The chemical problem at this site on the DUF3887 domain-containing protein from Planktosalinus was to cover a patch of aliphatic and aromatic side chains while accommodating the charged groups around it, most of them basic. Every effect on binding described here, like every structure, came from computation rather than experiment.

Target sequence: MKQVSPFLMLLFLVTSFTYSQTFKIDSANFDELIAQVYGERAQDLIYKDSKVLETYKSILNRLEIIKSSEEVKGDYQFLSTVPSYKPLNQVFSPKNFNPYNYKMDFFRKDETVYYVVDNTEYVILIKPLK

Starting minibinder, 70 residues: MLRERVARVRRRFLPHLPPEEREKFDAMIEVLLEEVDEGDDEGTVEVFLYIIQYAYYDVYEKVEEEEAEQ

A model of the two together, with the target as the first chain:
């Protein structure tokens, strides 16, 4: 049985690089996200008012989910500290996340807002209004 | 006191809406009040109230300006 040489251990450490992957919530899923939150009232609350509808859609356009091995530089908040109003799947994923269940800072004007998903490599960010 | 928060948004916004938009805004508020009265998810109503303030951003801005001038 061969021992792992110090050189091979060093090669393993060198090949352990940082990585980053970005996920967008697909706009095709918008209607499902709204229905999960508002159900039968979605028509009257959201779809009948073009200002409201476009504002809800604009949140998705500015929201990204990043999976990264690096910590967020600068200020952030843990997602668990954000008020949330409907059950989430027990395990967070970009596919099961519904931002409309959270009172996040959707409309910050001057900087990106970061939310670290507790005990994961996921970060939710919301780009500023222009 | 979520009903009172909805009523406060209604009172603050209506005077600054164009007359042709007031009926639509009020109708939306009445639907929201039905959710409050049914005892549904209070947090969902809070998120909606927060988001619509920016859907009507030009109104929201005027409300803030008036309150700052007091």
């Amino acid at each position: 049985m061969k021992q792992v040489s110090p050189f091979l251990m060093l090669l393993f450490l060198v090949t352990s690089f940082t990585y980053s992957q970005t996920f967008k919530i697909d706009s095709a899923n918008f209607d499902e996200l709204i229905a999960q939150v508002y159900g039968e009232r979605a028509q009257d609350l959201i779809y009948k008012d073009s200002k409201v509808l476009e504002t809800y859609k604009s949140i998705l356009n500015r929201l990204e989910i990043i999976k990264s091995s690096e910590e967020v530089k600068g200020d952030y908040q843990f997602l668990s500290t954000v008020p949330s109003y409907k059950p989430l799947n027990q395990v967070f994923s970009p596919k099961n996340f519904n931002p409309y269940n959270y009172k996040m800072d959707f409309f910050r004007k001057d900087e990106t807002v970061y939310y670290v998903v507790d005990n994961t490599e996921y970060v939710i960010l919301i780009k500023p209004l222009k | 006191m979520l009903r009172e928060r909805v009523a406060r948004v209604r009172r603050r916004f209506l005077p600054h809406l164009p007359p042709e938009e007031r009926e639509k805004f009020d109708a939306m508020i009445e639907v929201l009040l039905e959710e409050v009265d049914e005892g549904d998810d209070e947090g969902t109503v809070e998120v909606f109230l927060y988001i619509i303030q920016y859907a009507y951003y030009d109104v929201y801005e005027k409300v803030e300006e008036e309150e700052a001038e007091q």

In the starting model, the binder's third helix laid Phe48 and Ile51 against a hydrophobic surface that included the target's Tyr38, Leu45, Tyr56, Ile59, Phe106 and Phe107. Its second helix covered target Leu45 and formed salt bridges with target Arg41, Asp49 and Lys51. This design was the first running best.

## Candidate 1: Met28Asp and Val47Thr

The Met28Asp/Val47Thr variant was predicted to lose much of its affinity for the target. Binder Met28 had rested on target Leu45, and binder Val47 against target Tyr85 and Lys103. The variant could not be docked reliably, leaving no new contacts to inspect. A carboxylate is a poor partner for leucine, so I suspected Asp28 more than the nearly isosteric threonine.

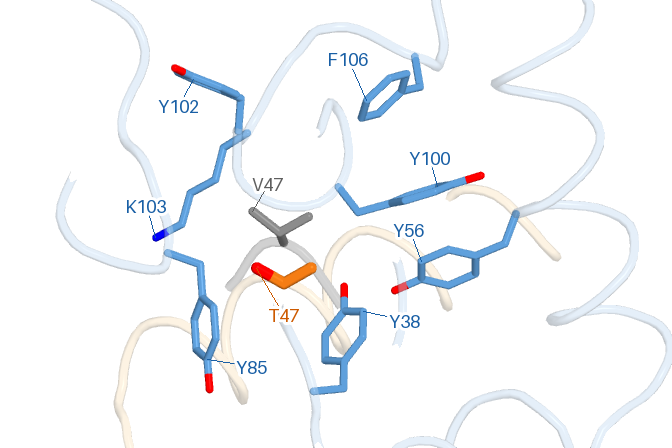
Val47Thr near target Tyr85, Lys103 and Phe106, with the old side chain gray, the new one orange and target residues blue. In every panel, a dashed line is a polar contact in that particular model; the text counts only contacts that most of the models share.

## Candidate 2: Ala55Gly and Tyr57Met

The complex with the binder bearing Ala55Gly and Tyr57Met was predicted to be far looser than with the running best. Binder Ala55 had sat against target Lys51, Val52 and Thr55, while binder Tyr57 hydrogen-bonded to target Lys109. Glycine lacks the methyl and methionine the hydroxyl, but no dependable arrangement emerged to show which omission mattered.

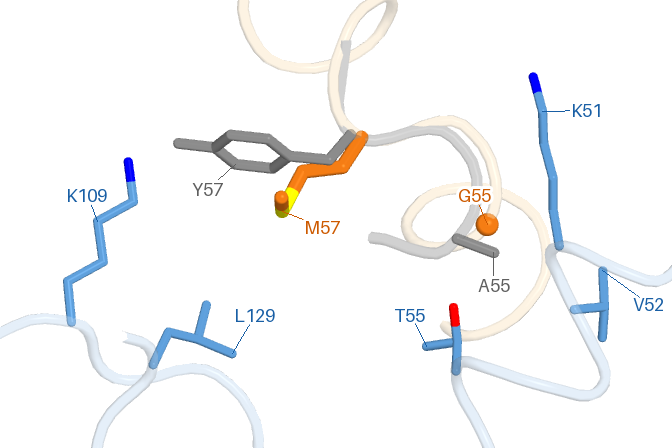
Ala55Gly and Tyr57Met laid onto the earlier pose, with target Lys51, Val52, Thr55 and Lys109.

## Candidate 3: Glu46Asp and Phe48Ile

The Glu46Asp and Phe48Ile mutations compromised predicted affinity. Binder Asp46 formed a salt bridge with target Lys103, which the glutamate had only grazed. Binder Ile48 still met target Tyr38, Leu45 and Tyr56 but no longer reached Ile46, and binder Ile51 lost target Phe106. Poorer filling of the hydrophobic surface probably outweighed the new ion pair.

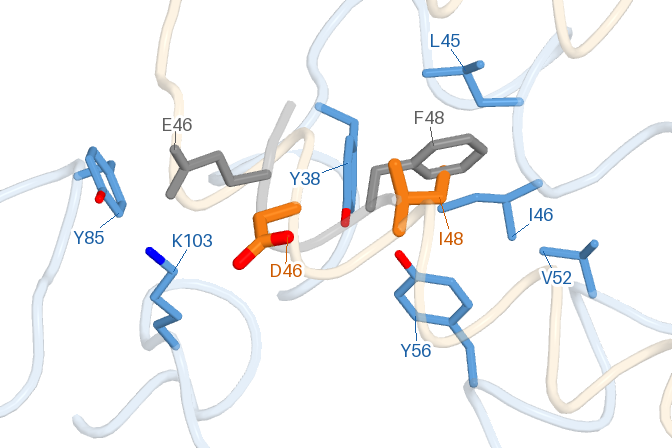
Phe48Ile and Glu46Asp with target Tyr38, Leu45, Ile46, Tyr56 and Lys103.

## Candidate 4: Glu35Asp and Tyr56Leu

In silico, Glu35Asp with Tyr56Leu lowered affinity sharply. Binder Glu35 had lain along target Arg41, and the binder's Tyr56 had leaned on target Asp49 and Lys51, hydrogen-bonding to the aspartate. The variant's placement was uncertain. Leucine cannot make that bond and aspartate has less reach than glutamate, so either could have contributed.

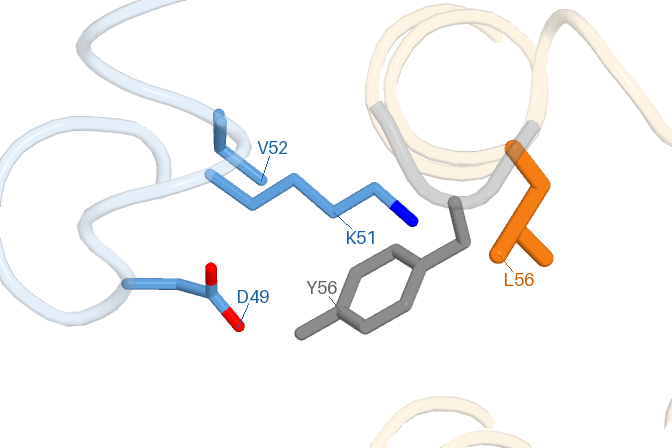
Binder Tyr56Leu beside target Asp49, Lys51 and Val52.

## Candidate 5: Leu32Phe and Tyr50Thr

The story with Leu32Phe and Tyr50Thr was much weaker predicted binding. Binder Leu32 had touched target Leu45, and binder Tyr50 the rings of target Phe106 and Phe107. One mutation added bulk and the other removed it, and without a trustworthy model I could not separate their effects.

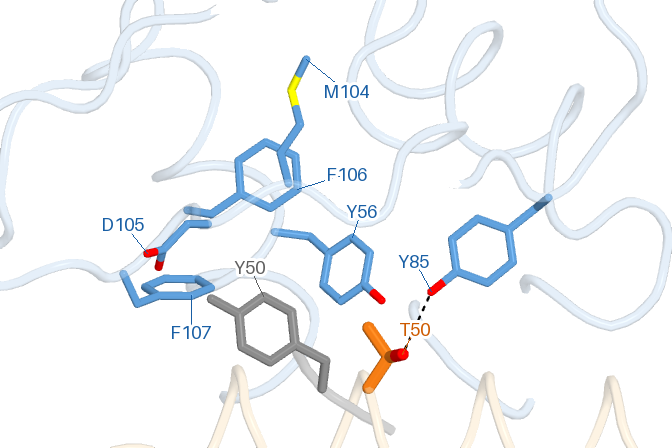
Tyr50Thr near target Met104, Phe106 and Phe107.

## Candidate 6: Ile52Phe and Tyr54Val

The Ile52Phe/Tyr54Val variant was expected to lose a great deal of affinity. Binder Ile52 had met target Val52, whereas the phenylalanine found no stable partner. Binder position 54 traded target Phe107 for target Tyr56 and Phe106. The whole binder shifted, and its second helix lost contacts with target Arg41 and Leu45, suggesting that the reshaped third helix no longer fitted its original seat.

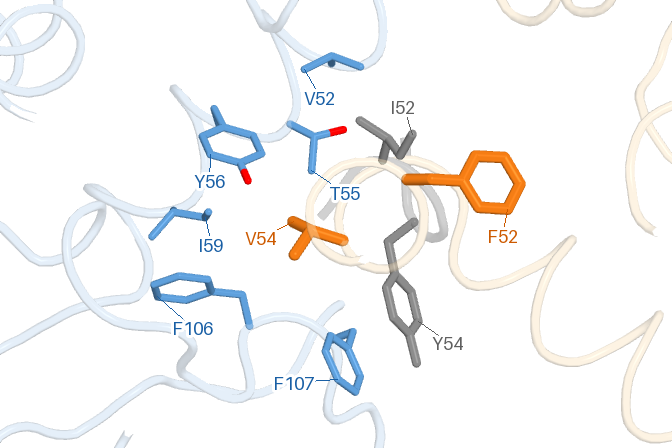
Tyr54Val and Ile52Phe with target Val52, Tyr56, Phe106 and Phe107.

## Candidate 7: Gly43Trp and Tyr56Lys

With Gly43Trp and Tyr56Lys, the modelled complex was likely much looser than with the running best. Binder Gly43 had just brushed target Tyr85, where an indole may have lacked room. Lysine at binder position 56 might have paired with target Asp49, but would also have neighboured target Lys51. No credible docking was found, so both explanations remained conjecture.

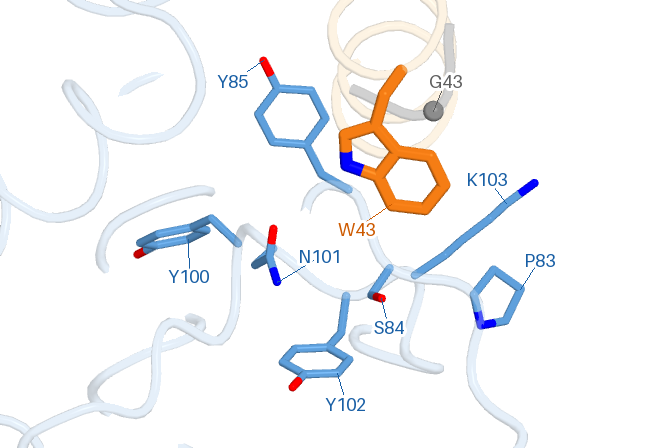
Gly43Trp near target Ser84, Tyr85, Tyr102 and Lys103.

## Candidate 8: Arg5Gln and Ile51Phe

Together, Arg5Gln and Ile51Phe reduced predicted affinity. Binder Gln5 made no lasting contact, but removed a positive charge from near target Lys103. Binder Phe51 kept target Tyr56, Ile59 and Phe106, exchanging Phe107 for Tyr100. Meanwhile binder Phe48 lost target Tyr56 and binder Thr44 lost target Val37, so the larger ring may have unsettled the packing along its helix.

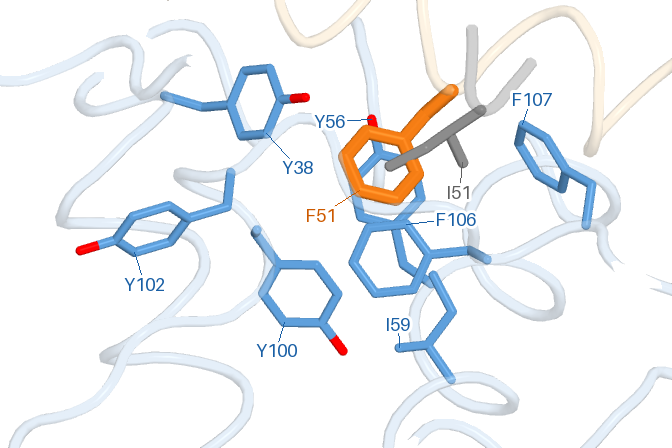
Ile51Phe among target Tyr56, Ile59, Tyr100, Phe106 and Phe107.

## Candidate 9: Ala55Leu and Tyr57Phe

In the calculations, Ala55Leu with Tyr57Phe lowered affinity severely. The binder adopted a different pose altogether. Its residue 55 left target Lys51, Val52 and Thr55 for Phe106 and Phe107, while its residue 57 abandoned target Lys109 for Tyr38, Arg41, Leu45 and Tyr85. Leucine may have been too large for the alanine's niche, although the tyrosine hydroxyl had also gone.

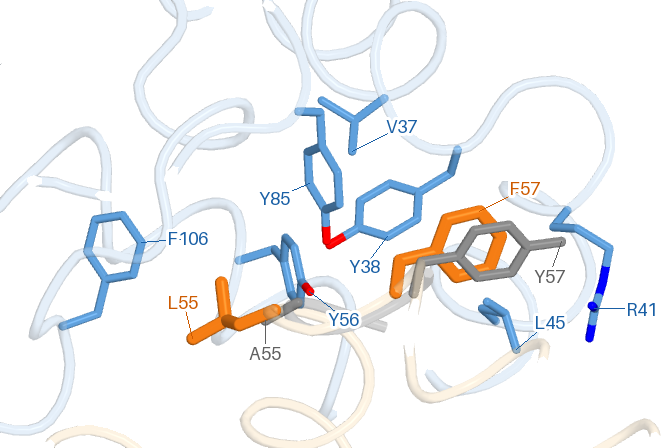
Ala55Leu and Tyr57Phe, with the old binder laid onto the new pose, near target Tyr38, Leu45, Tyr85 and Phe106.

## Candidate 10: Glu46Arg and Tyr50Gly

As for Glu46Arg with Tyr50Gly, it was predicted to bind far worse. Binder Glu46 had lain at the edge of target Tyr85 and Lys103, so arginine risked charge repulsion. Glycine at binder position 50 left nothing to cover target Phe106 and Phe107 and could have weakened the helix. The variant gave no convincing complex in which to check either idea.

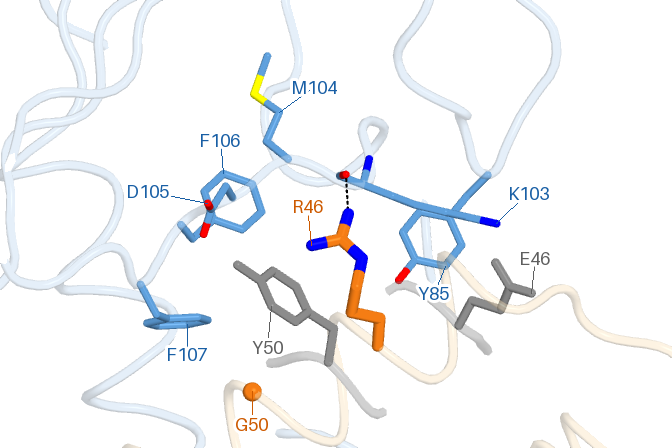
Tyr50Gly and Glu46Arg with target Tyr85, Lys103, Phe106 and Phe107.

## Candidate 11: Tyr54Trp and Ala55Gln

The Tyr54Trp/Ala55Gln variant was computed to suffer a large loss of affinity. Binder Tyr54 had lain against target Phe107, and binder Ala55 close against target Lys51, Val52 and Thr55. Both replacements were larger, making crowding plausible, though the binder's position was too uncertain to confirm it.

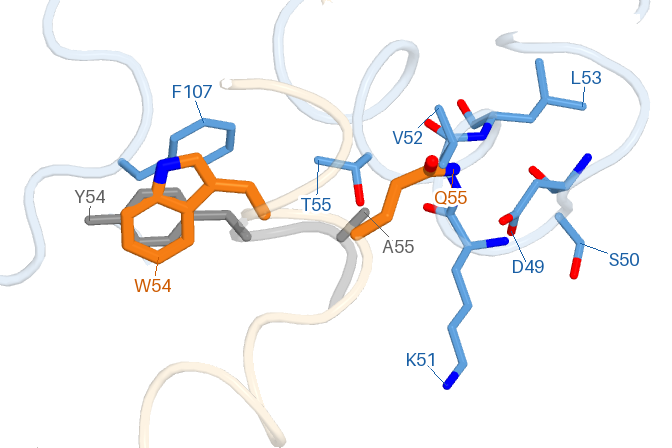
Ala55Gln and Tyr54Trp laid onto the earlier pose, near target Lys51, Val52, Thr55 and Phe107.

## Candidate 12: Glu38Arg and Asp40Arg

The complex bearing Glu38Arg and Asp40Arg was predicted to be tighter than with the running best. Binder Asp40, in the loop before the third helix, had made no persistent contact, but Arg40 hydrogen-bonded to the backbone of target Val37 and Tyr38. A long guanidinium side chain is well suited to reaching backbone carbonyls. I inferred that this outweighed the change at binder position 38, where a salt bridge to target Arg41 became a meeting of like charges. Both mutations were carried forward in the new running best.

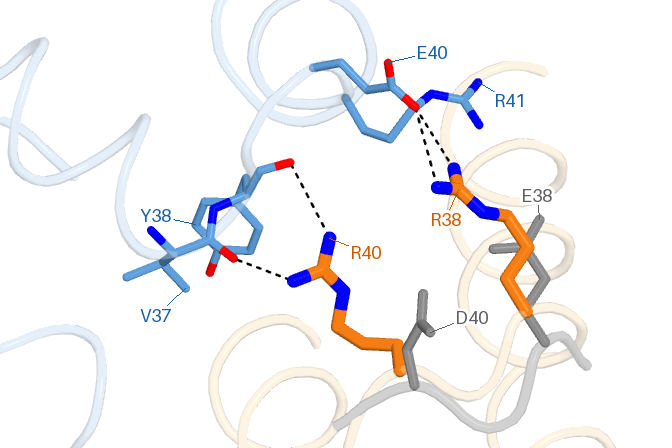
Asp40Arg and Glu38Arg with target Val37, Tyr38, Glu40 and Arg41.

## Candidate 13: Arg40Ala and Phe48Pro

The Arg40Ala and Phe48Pro mutations cost predicted affinity. Binder Ala40 gave up the hydrogen bonds to the target backbone. Binder Pro48 retained target Tyr38 but lost Leu45 and Ile46, and proline also tends to distort a helix. Either change could have explained the decline.

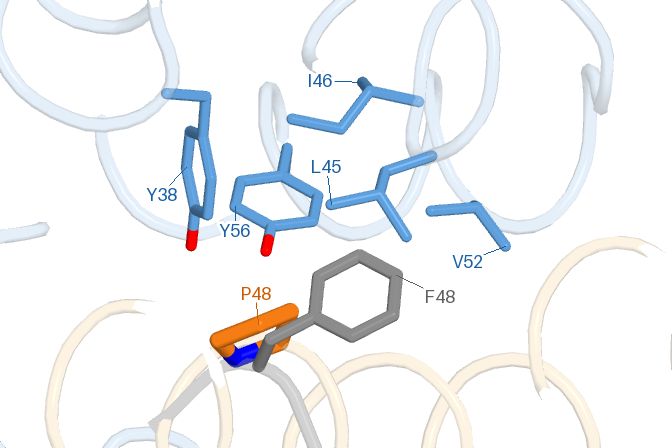
Phe48Pro with target Tyr38, Leu45, Ile46 and Tyr56.

## Candidate 14: Phe48His and Ala55Gly

In silico, Phe48His with Ala55Gly left affinity about the same, and the running best stood. Binder His48 lost target Ile46 but kept a flat ring against Tyr38 and Leu45, adding a hydrogen bond to the Leu45 backbone. Binder Gly55 only skimmed target Lys51 and Thr55. Its tolerance here pointed toward Tyr57Met as the trouble in candidate 2, though the backgrounds differed.

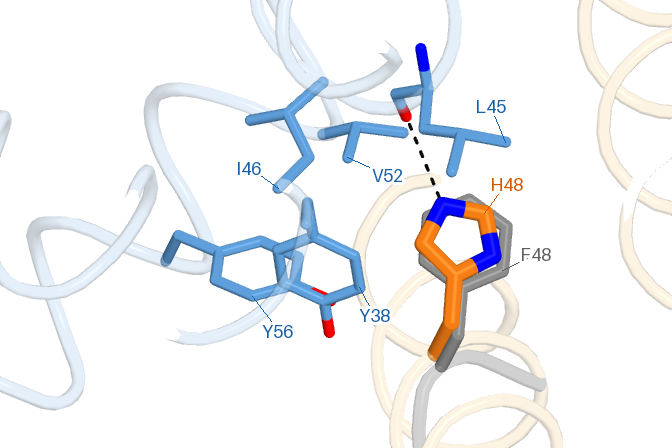
Phe48His with target Tyr38, Leu45, Ile46 and Val52.

## Candidate 15: Leu32Ala and Tyr54Lys

The upshot of Leu32Ala with Tyr54Lys was weaker predicted binding. Binder position 32 was marginal to target Leu45 before and after, and binder Lys54 still touched target Phe107, so the direct contacts explained little. Elsewhere, binder Met28 slipped off target Leu45 and binder Glu21 lost its salt bridge to target Lys51, hinting at a displaced second helix.

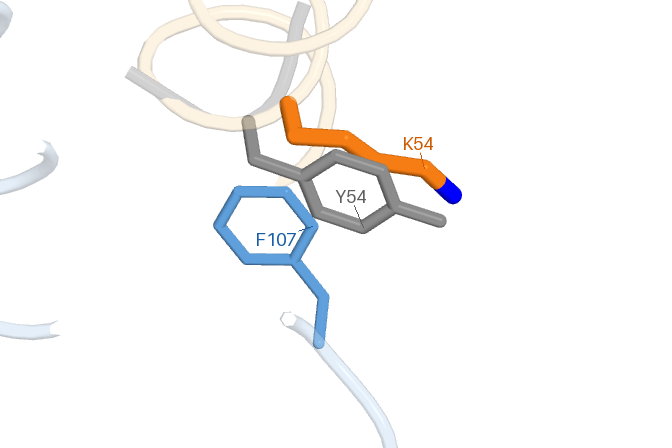
Tyr54Lys against target Phe107.

## Candidate 16: Val47Thr and Tyr50Glu

The Val47Thr/Tyr50Glu variant was predicted to gain affinity. In the running best, binder Val47 had met target Tyr102 and Lys103; Thr47 met Phe106 instead. Binder Glu50 kept target Phe107, surrendering the tyrosine's contacts with Lys103 and Phe106 and its hydrogen bond to the Met104 backbone.

Those losses did not explain a gain, but binder Phe48 now reached target Val52 and Tyr56, and binder Arg40 settled against target Tyr85. The helix may have seated better, and an acid may have suited this lysine-bearing target loop. The result also strengthened my suspicion of Met28Asp in candidate 1. Both mutations joined the running best.

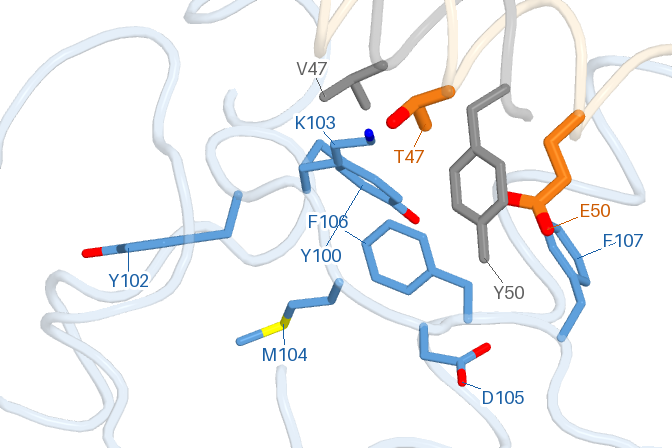
Tyr50Glu and Val47Thr with target Tyr102, Lys103, Met104, Phe106 and Phe107.

## Candidate 17: Met28Asp and Phe48Ala

With Met28Asp and Phe48Ala, the predicted complex was looser than with the running best. Binder Asp28 left target Leu45 and lay against target Asp49, acid beside acid. Binder Ala48 scarcely reached target Tyr38 and Tyr56, and lost Leu45 and Val52 entirely. Repulsion and lost hydrophobic cover probably both contributed.

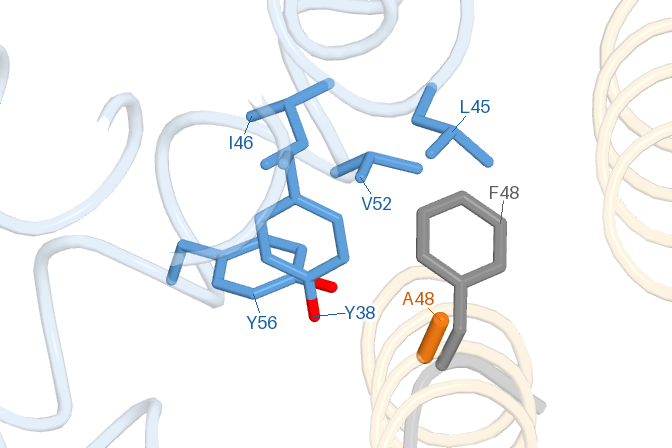
Phe48Ala with target Tyr38, Leu45, Val52 and Tyr56.

## What this target wants from a binder

The best design overall was candidate 16, carrying Glu38Arg, Asp40Arg, Val47Thr and Tyr50Glu. Its interface was modelled with confidence, and its predicted binding was far better than that of the start.

Final sequence: MLRERVARVRRRFLPHLPPEEREKFDAMIEVLLEEVDRGRDEGTVETFLEIIQYAYYDVYEKVEEEEAEQ

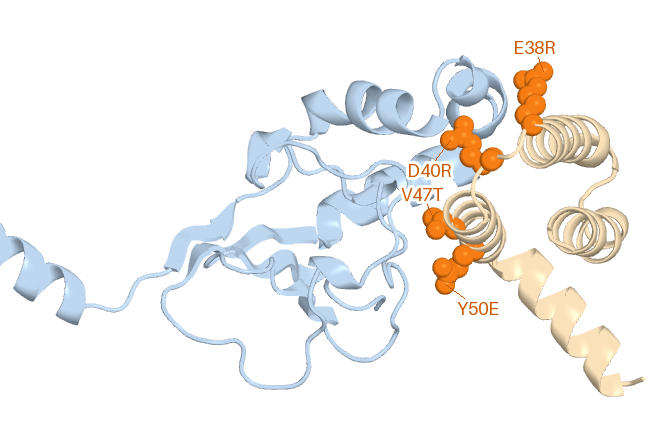
The final complex, with the target pale blue, the binder pale orange and side chains that differ from the start as orange spheres.

Because mutations came in pairs, preferences at single positions remained inferences. At the centre, the predictions favored a flat ring at binder position 48, phenylalanine or possibly histidine, over target Tyr38 and Leu45. They favored isoleucine at binder position 51, against target Tyr56 and Phe107, and a small residue at binder position 55, beside target Val52. Binder Met28, Val31 and Leu32 supplied nonpolar cover for target Leu45.

At the rim, the predictions favored arginine at binder position 40, reaching the target's Val37 backbone and Tyr85, and the Thr47/Glu50 pair beside target Phe106 and Phe107. Binder Glu21, Glu34, Glu35 and Glu46 paired with the target's basic side chains. The tyrosines at binder positions 54, 56 and 57 seemed worth keeping, since every candidate that replaced one fared worse, although Tyr57 was not among the final contacts.

The changes to avoid, on these predictions, were aspartate at binder position 28, loss of the ring at 48, added bulk at 51, 52 or 55, and a cut to glycine or threonine at 50.